# Shaping a nanobody against an HTH cro/C1-type protein

A glutamate sits in a loop beside the helices of our target, an HTH cro/C1-type domain-containing protein from Bacillales, and two lysines of the starting nanobody pair with its negative charge.

Target sequence: MGKIKSNLHILMGEKKIRSINQLSKDTGISRPTLTRIYNDQSDRIEFETIYKLCNFFECSIGELFTIVEDDQE

Starting nanobody: QVQLVESGGGLVQAGGSLRLSCAASRRIDNLIAMAWFRQAPGKEREFVAKITWFYGTKTYGDSVKGRFTISRDNAEYLVYLQMDSLKPEDTAVYYCAAKTFDVRARRSNDFGYWGQGTQVTVSS

Modelled complex:
Amino acid sequence: MGKIKSNLHILMGEKKIRSINQLSKDTGISRPTLTRIYNDQSDRIEFETIYKLCNFFECSIGELFTIVEDDQE
Amino acid sequence: QVQLVESGGGLVQAGGSLRLSCAASRRIDNLIAMAWFRQAPGKEREFVAKITWFYGTKTYGDSVKGRFTISRDNAEYLVYLQMDSLKPEDTAVYYCAAKTFDVRARRSNDFGYWGQGTQVTVSS
């Protein structure tokens, strides 16, 4: 079964955002929410959060998230 | 049907100032950012300045930092470029551009809307 993984760590690196705390300040998204996304631990996400991140990183939803196949099918 | 229209170009002496404007003919759906680029004869198109729509973040090309300022009107799809301390090497056609979301792609965003350009000539 496939799962969704975030590319937040990659996008932060490209924009030289060095911490979740800094990203939280820059985007207005809570640190707990960003931490869950960063660690691939979100089971749900608000559309507003997706919109903010895509605007901040100037990326599509597909650049923010990737569907990956599970090795243990 | 979205048209970007630049205005405010012209001839100015070195050390002078000029303000460019860029207006969209109608609402731009899914707007991420608006930007200015320039192209001098025989040279490649050069990034000048960008402002993001939601957060208002401004970025500048190295050759114009400290001399140019990008701004926008929050109520309109209107972007300005204030150009101070102009040099002859700033002579170029200046283009306004807009970047929108591409929800189908995993690739970097491209500017999909471009104006026809406005000539800026800086005499020594």

That glutamate is target E58, and the lysines are binder K50 and K99. All structures and binding effects here are computed, and none has been tested by experiment.

## Round 1: Y55N/D102Y

In CDR2, binder Y55 hydrogen-bonds to the backbone of target T27 and lies against T27, K52, N55 and F56. In CDR3, D102 grazes target S60. What does Y55N/D102Y do?

The modelled interaction gets weaker, and no reliable pose emerges. Losing the ring at 55 may be responsible, but the changes are not separated.

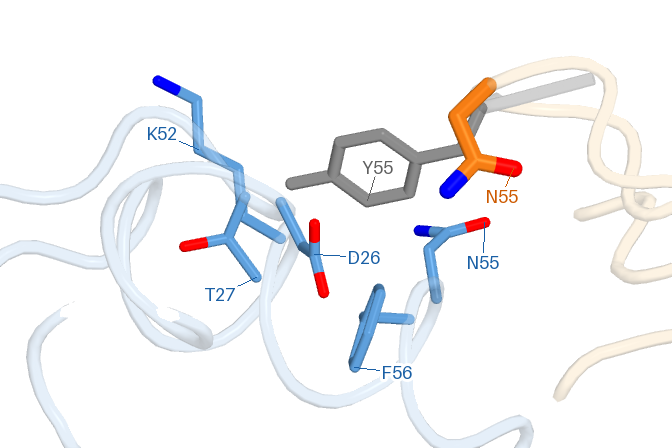
Y55N overlaid on the earlier pose near target T27, K52, N55 and F56, with the old side chain gray, the new orange and target residues blue. Each close-up shows one of several predicted models, with close polar atoms joined by dashes; the text goes by what most predictions agree on, which may be fewer bonds.

## Round 2: A33L

Binder A33, in CDR1, only just reaches target E58. How does the longer side chain of A33L fare?

It weakens the modelled interaction. Without a dependable pose, contacts cannot tell us why.

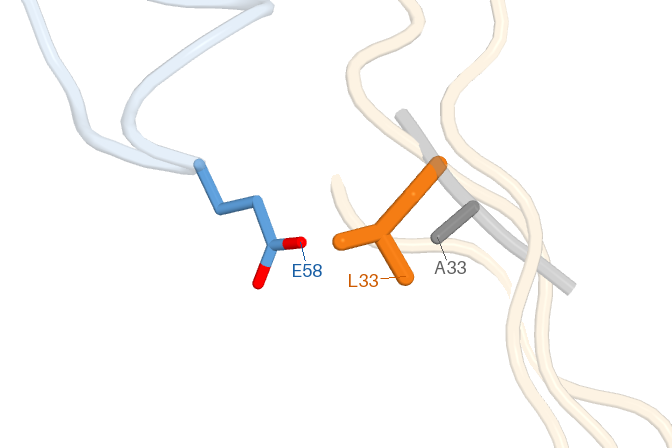
A33L beside target E58.

## Round 3: R104P/A105R

In CDR3, R104 has no steady partner and A105 brushes target S60. Does R104P/A105R matter?

The modelled interaction gets stronger, and this becomes the current lead. Neither new residue makes a lasting contact; proline might stiffen the loop, but that is conjecture.

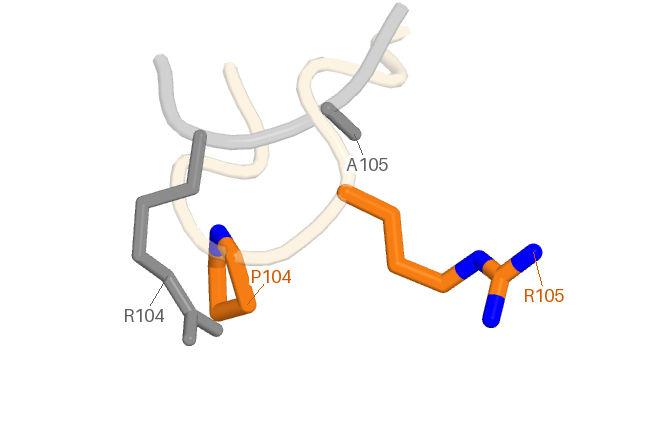
R104P/A105R, with no target residue close enough to draw.

## Round 4: F54L

Binder F54, in CDR2, rests on the target helix at Y51, K52 and N55. What follows from F54L?

The modelled interaction becomes much weaker, with no trustworthy pose. Leucine is hydrophobic too, so the flat ring probably matters.

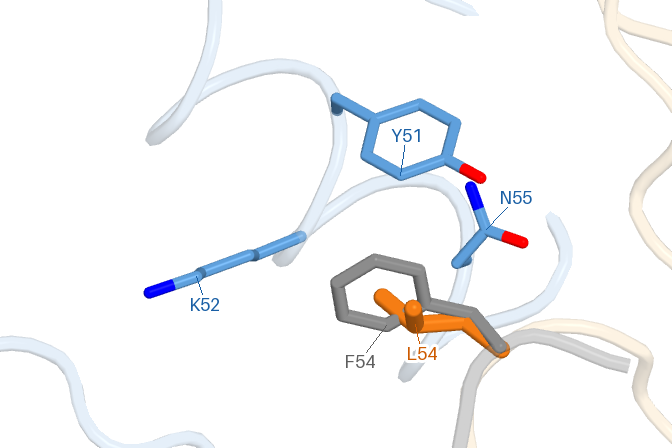
F54L beside target Y51, K52 and N55.

## Round 5: A33L/F101M

Binder A33 still grazes target E58, while F101 in CDR3 leans on target C54, N55 and C59. What about A33L/F101M?

The pair strengthens the modelled interaction and is kept. The pose shifts: L33 meets target E58, and M101 lies against target I50, Y51 and C54, bonding backbone to backbone with I61. Binder L31 and I32 gain helix contacts, while K99 loses its salt bridge. Flexible methionine may permit a seating that accommodates the leucine, which hurt on its own.

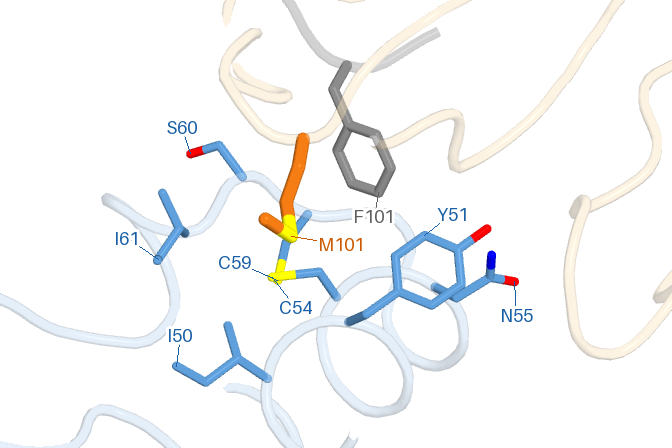
F101M among target I50, Y51, C54 and I61.

## Round 6: Y55H/R105F

Binder Y55 retains its contacts around target T27 and F56. Binder R105 now forms salt bridges with target E14 and E63 and touches E58 and C59. Where does Y55H/R105F take us?

To a much weaker modelled interaction and an uncertain pose. Phenylalanine cannot pair with the glutamates, and histidine is shorter than tyrosine; either could be costly.

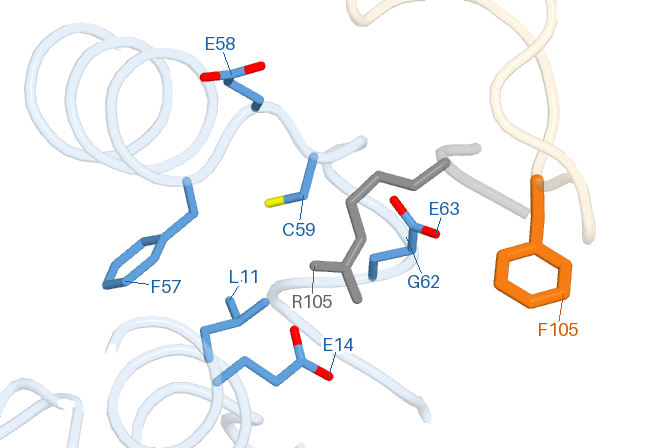
R105F overlaid on the earlier pose near target E14, E58, C59 and E63.

## Round 7: T52Q

Binder T52, in CDR2, sits against target E58. What happens with T52Q?

The modelled interaction grows stronger, and Q52 joins the current lead. Its longer polar arm hydrogen-bonds to target E58 and the F56 backbone, apparently outweighing the contacts binder R105 loses with target C59 and E63.

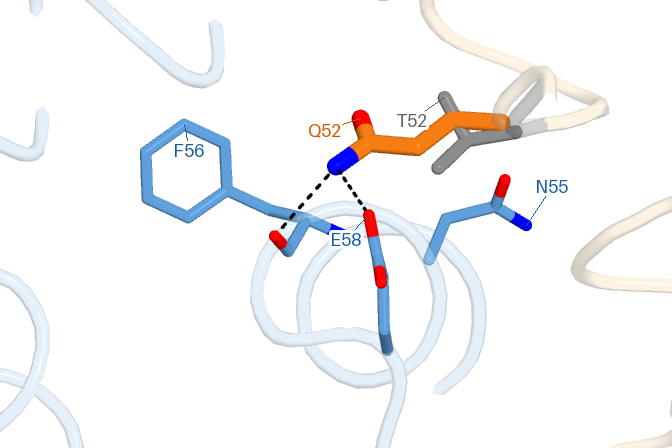
T52Q beside target N55, F56 and E58.

## Round 8: M101R

The side chain of binder M101 touches target I50, Y51 and C54. How does M101R compare?

The modelled interaction is far weaker, and no pose is convincing. This largely nonpolar patch probably accommodates a charge poorly.

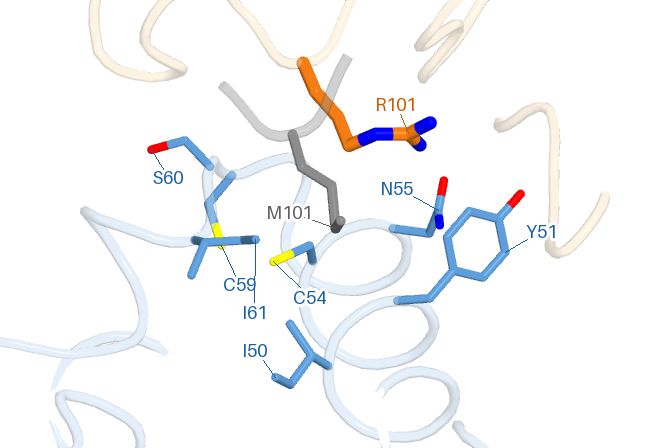
M101R among target I50, Y51, C54 and I61.

## Round 9: I32S

In CDR1, I32 contacts target Y51, C54, N55, E58 and C59. What comes of I32S?

It greatly weakens the modelled interaction. Serine merely skims target N55 and E58, and binder L31, W53 and F54 lose backbone hydrogen bonds. Isoleucine's bulk seems to help seat both loops.

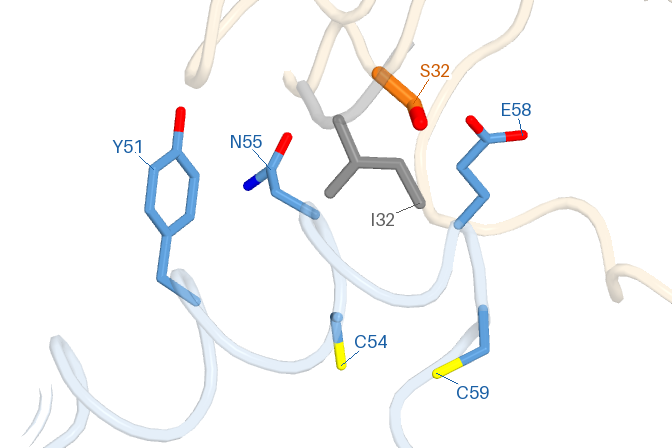
I32S among target Y51, C54, N55, E58 and C59.

## Round 10: F54T

Binder F54 covers target Y51, K52 and N55, and its backbone bonds to N55. What would you expect from F54T?

The modelled interaction gets much weaker. Threonine adds a hydrogen bond to target N55 but leaves Y51 and K52, suggesting that the bond cannot replace the ring's broad surface.

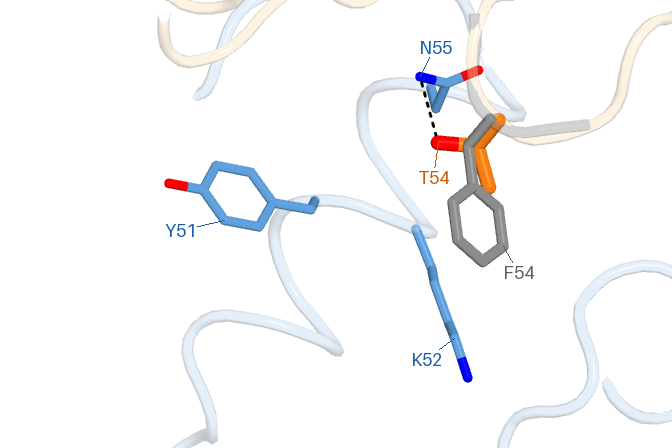
F54T beside target Y51, K52 and N55.

## Round 11: L31Y/Y55W

In CDR1, the L31 backbone bonds to target Y51, while binder Y55 bonds to the target's T27 backbone. What does L31Y/Y55W bring?

A far weaker modelled interaction. Y31 keeps its backbone bond, and W55 touches the same neighbours but bonds to the backbone of target K52 instead. The lost T27 bond or added bulk at either position could explain it.

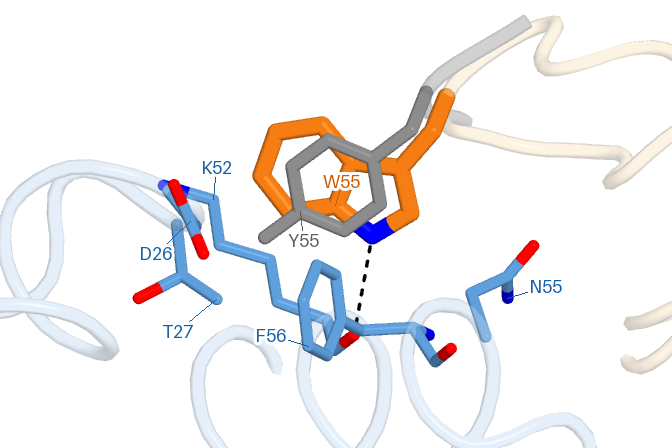
Y55W among target T27, K52, N55 and F56.

## Round 12: W53T

In CDR2, W53 bonds to target N55 through its backbone. How does W53T turn out?

The modelled interaction strengthens, and the change is carried forward. T53 hydrogen-bonds to target Y51 and N55, and binder I32, Q52 and M101 gain contacts. A small hydroxyl-bearing residue likely lets the surfaces fit more closely.

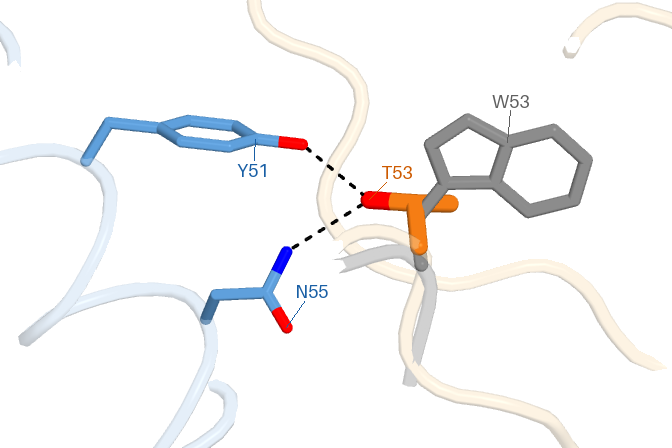
W53T beside target Y51 and N55.

## Round 13: D102F

Binder D102 scarcely meets target S60. Does D102F make a difference?

The modelled interaction stays about the same, so the current lead stands. F102 settles against target I61 while binder R105 loses contact with target E58, perhaps an even trade.

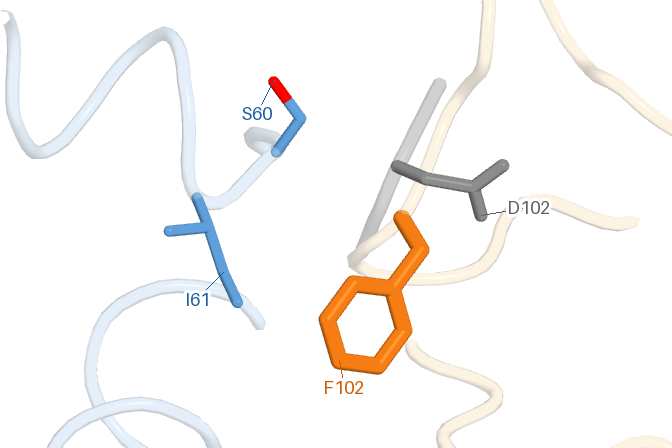
D102F beside target S60 and I61.

## Round 14: F54Y/V103Y

Binder F54 lies on target Y51, K52 and N55, and V103 in CDR3 brushes target S60. What is the effect of F54Y/V103Y?

The modelled interaction is essentially unchanged, and neither change is kept. Both tyrosines reproduce the old contacts, which may be why, although binder R105 loses several of its own.

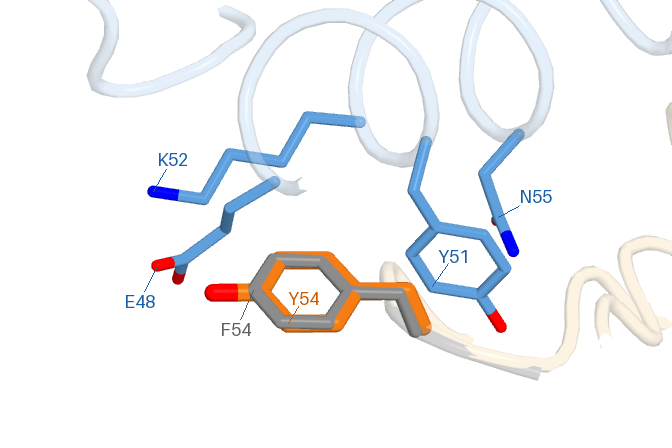
F54Y near target E48, Y51, K52 and N55.

## Round 15: Q52M/T53Y

Binder Q52 hydrogen-bonds to target F56 and E58, and binder T53 to target Y51 and N55. How does Q52M/T53Y fare?

The modelled interaction weakens sharply, leaving no reliable pose. Methionine cannot reproduce glutamine's bonds, and tyrosine may crowd the helix; we cannot apportion the loss.

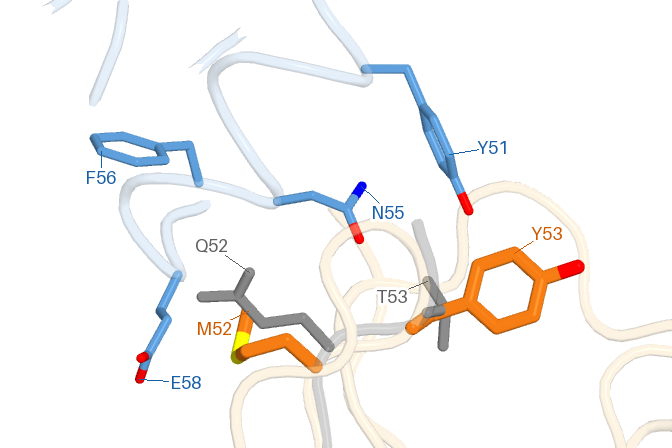
Q52M/T53Y near target Y51, N55, F56 and E58.

## Round 16: Q52T/T53N

Take the same binder pair, bonded to target Y51, N55, F56 and E58. What about Q52T/T53N?

The modelled interaction is much weaker. T52 bonds to target N55 and N53 to target Y51, but the bonds to F56 and E58 vanish. Polarity seems insufficient without suitable reach.

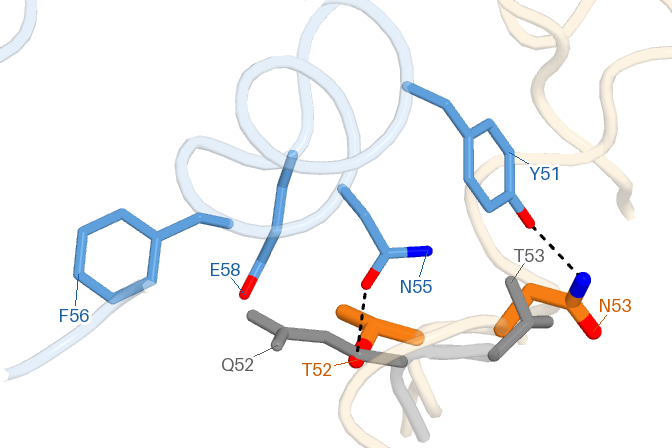
Q52T/T53N near target Y51, N55, F56 and E58.

## Round 17: F54S

Binder F54 still spans target Y51, K52 and N55. What does F54S do?

It makes the modelled interaction far weaker, and the pose is unresolved. Like leucine and threonine, serine lacks the ring this surface appears to favor.

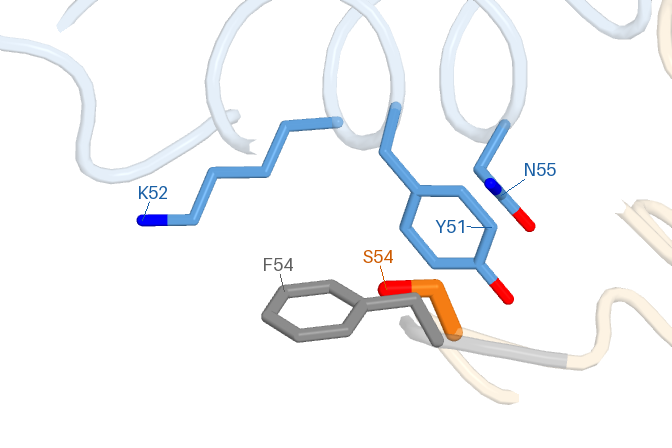
F54S beside target Y51, K52 and N55.

## Round 18: F54Y

With binder F54 on those same helix residues, what happens when F54Y comes alone?

The modelled interaction holds about level, and F54 stays. Tyrosine preserves the contacts with target Y51, K52 and N55, so the ring seems to do the work and the hydroxyl to add little.

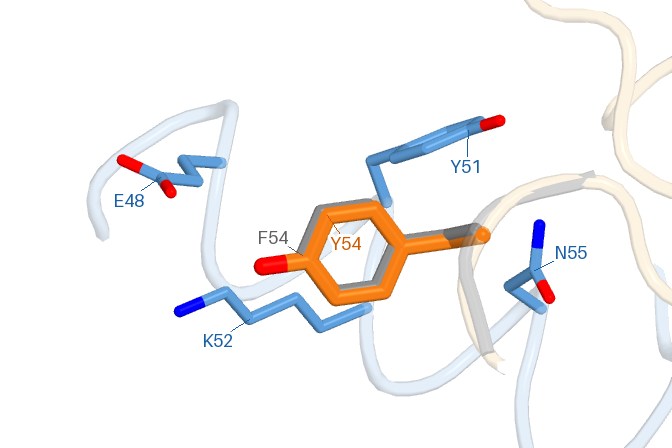
F54Y near target E48, Y51, K52 and N55.

## Round 19: Q52Y

Binder Q52 touches target N55 and bonds to E58 and the F56 backbone. How does Q52Y compare?

The modelled interaction gets much weaker, with no dependable pose. A rigid ring probably cannot mimic glutamine's bonding geometry.

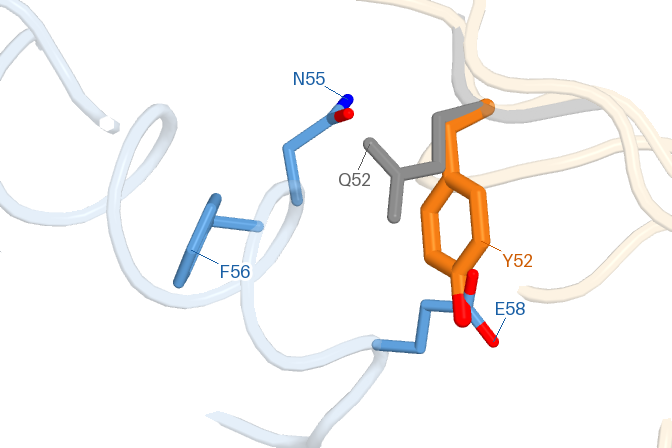
Q52Y overlaid on the earlier pose near target N55, F56 and E58.

## What this target wants

The best design comes from round 12 and carries A33L/T52Q/W53T/F101M/R104P/A105R. Its modelled interaction is much stronger than the starting design's, and its interface is confidently predicted.

Final sequence: QVQLVESGGGLVQAGGSLRLSCAASRRIDNLILMAWFRQAPGKEREFVAKIQTFYGTKTYGDSVKGRFTISRDNAEYLVYLQMDSLKPEDTAVYYCAAKTMDVPRRRSNDFGYWGQGTQVTVSS

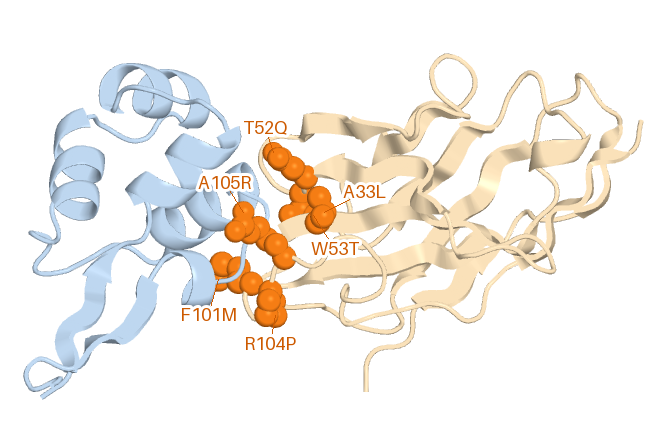
The final complex, with the target pale blue, the binder pale orange and changed side chains as orange spheres.

The predictions favor covering the target helix around Y51, C54 and N55 with a bulky hydrophobic residue at binder position 32, phenylalanine or tyrosine at 54, and uncharged methionine at 101. Alongside these, they favor well-placed hydrogen bonds: glutamine at 52 reaching target F56 and E58, and threonine at 53 meeting target Y51 and N55.

Binder Y55 at target T27, and binder R105 at target E14 and E63, also look worth keeping, though both positions were changed only in pairs. Binder K50 and L33 flank target E58, but the lysine was never varied and the leucine was gained only together with M101. Positions 102 and 103 appear more tolerant.

The predictions argue against removing the ring at 54, shrinking 32 to serine, placing arginine at 101, or trading glutamine at 52 for a shorter or aromatic side chain.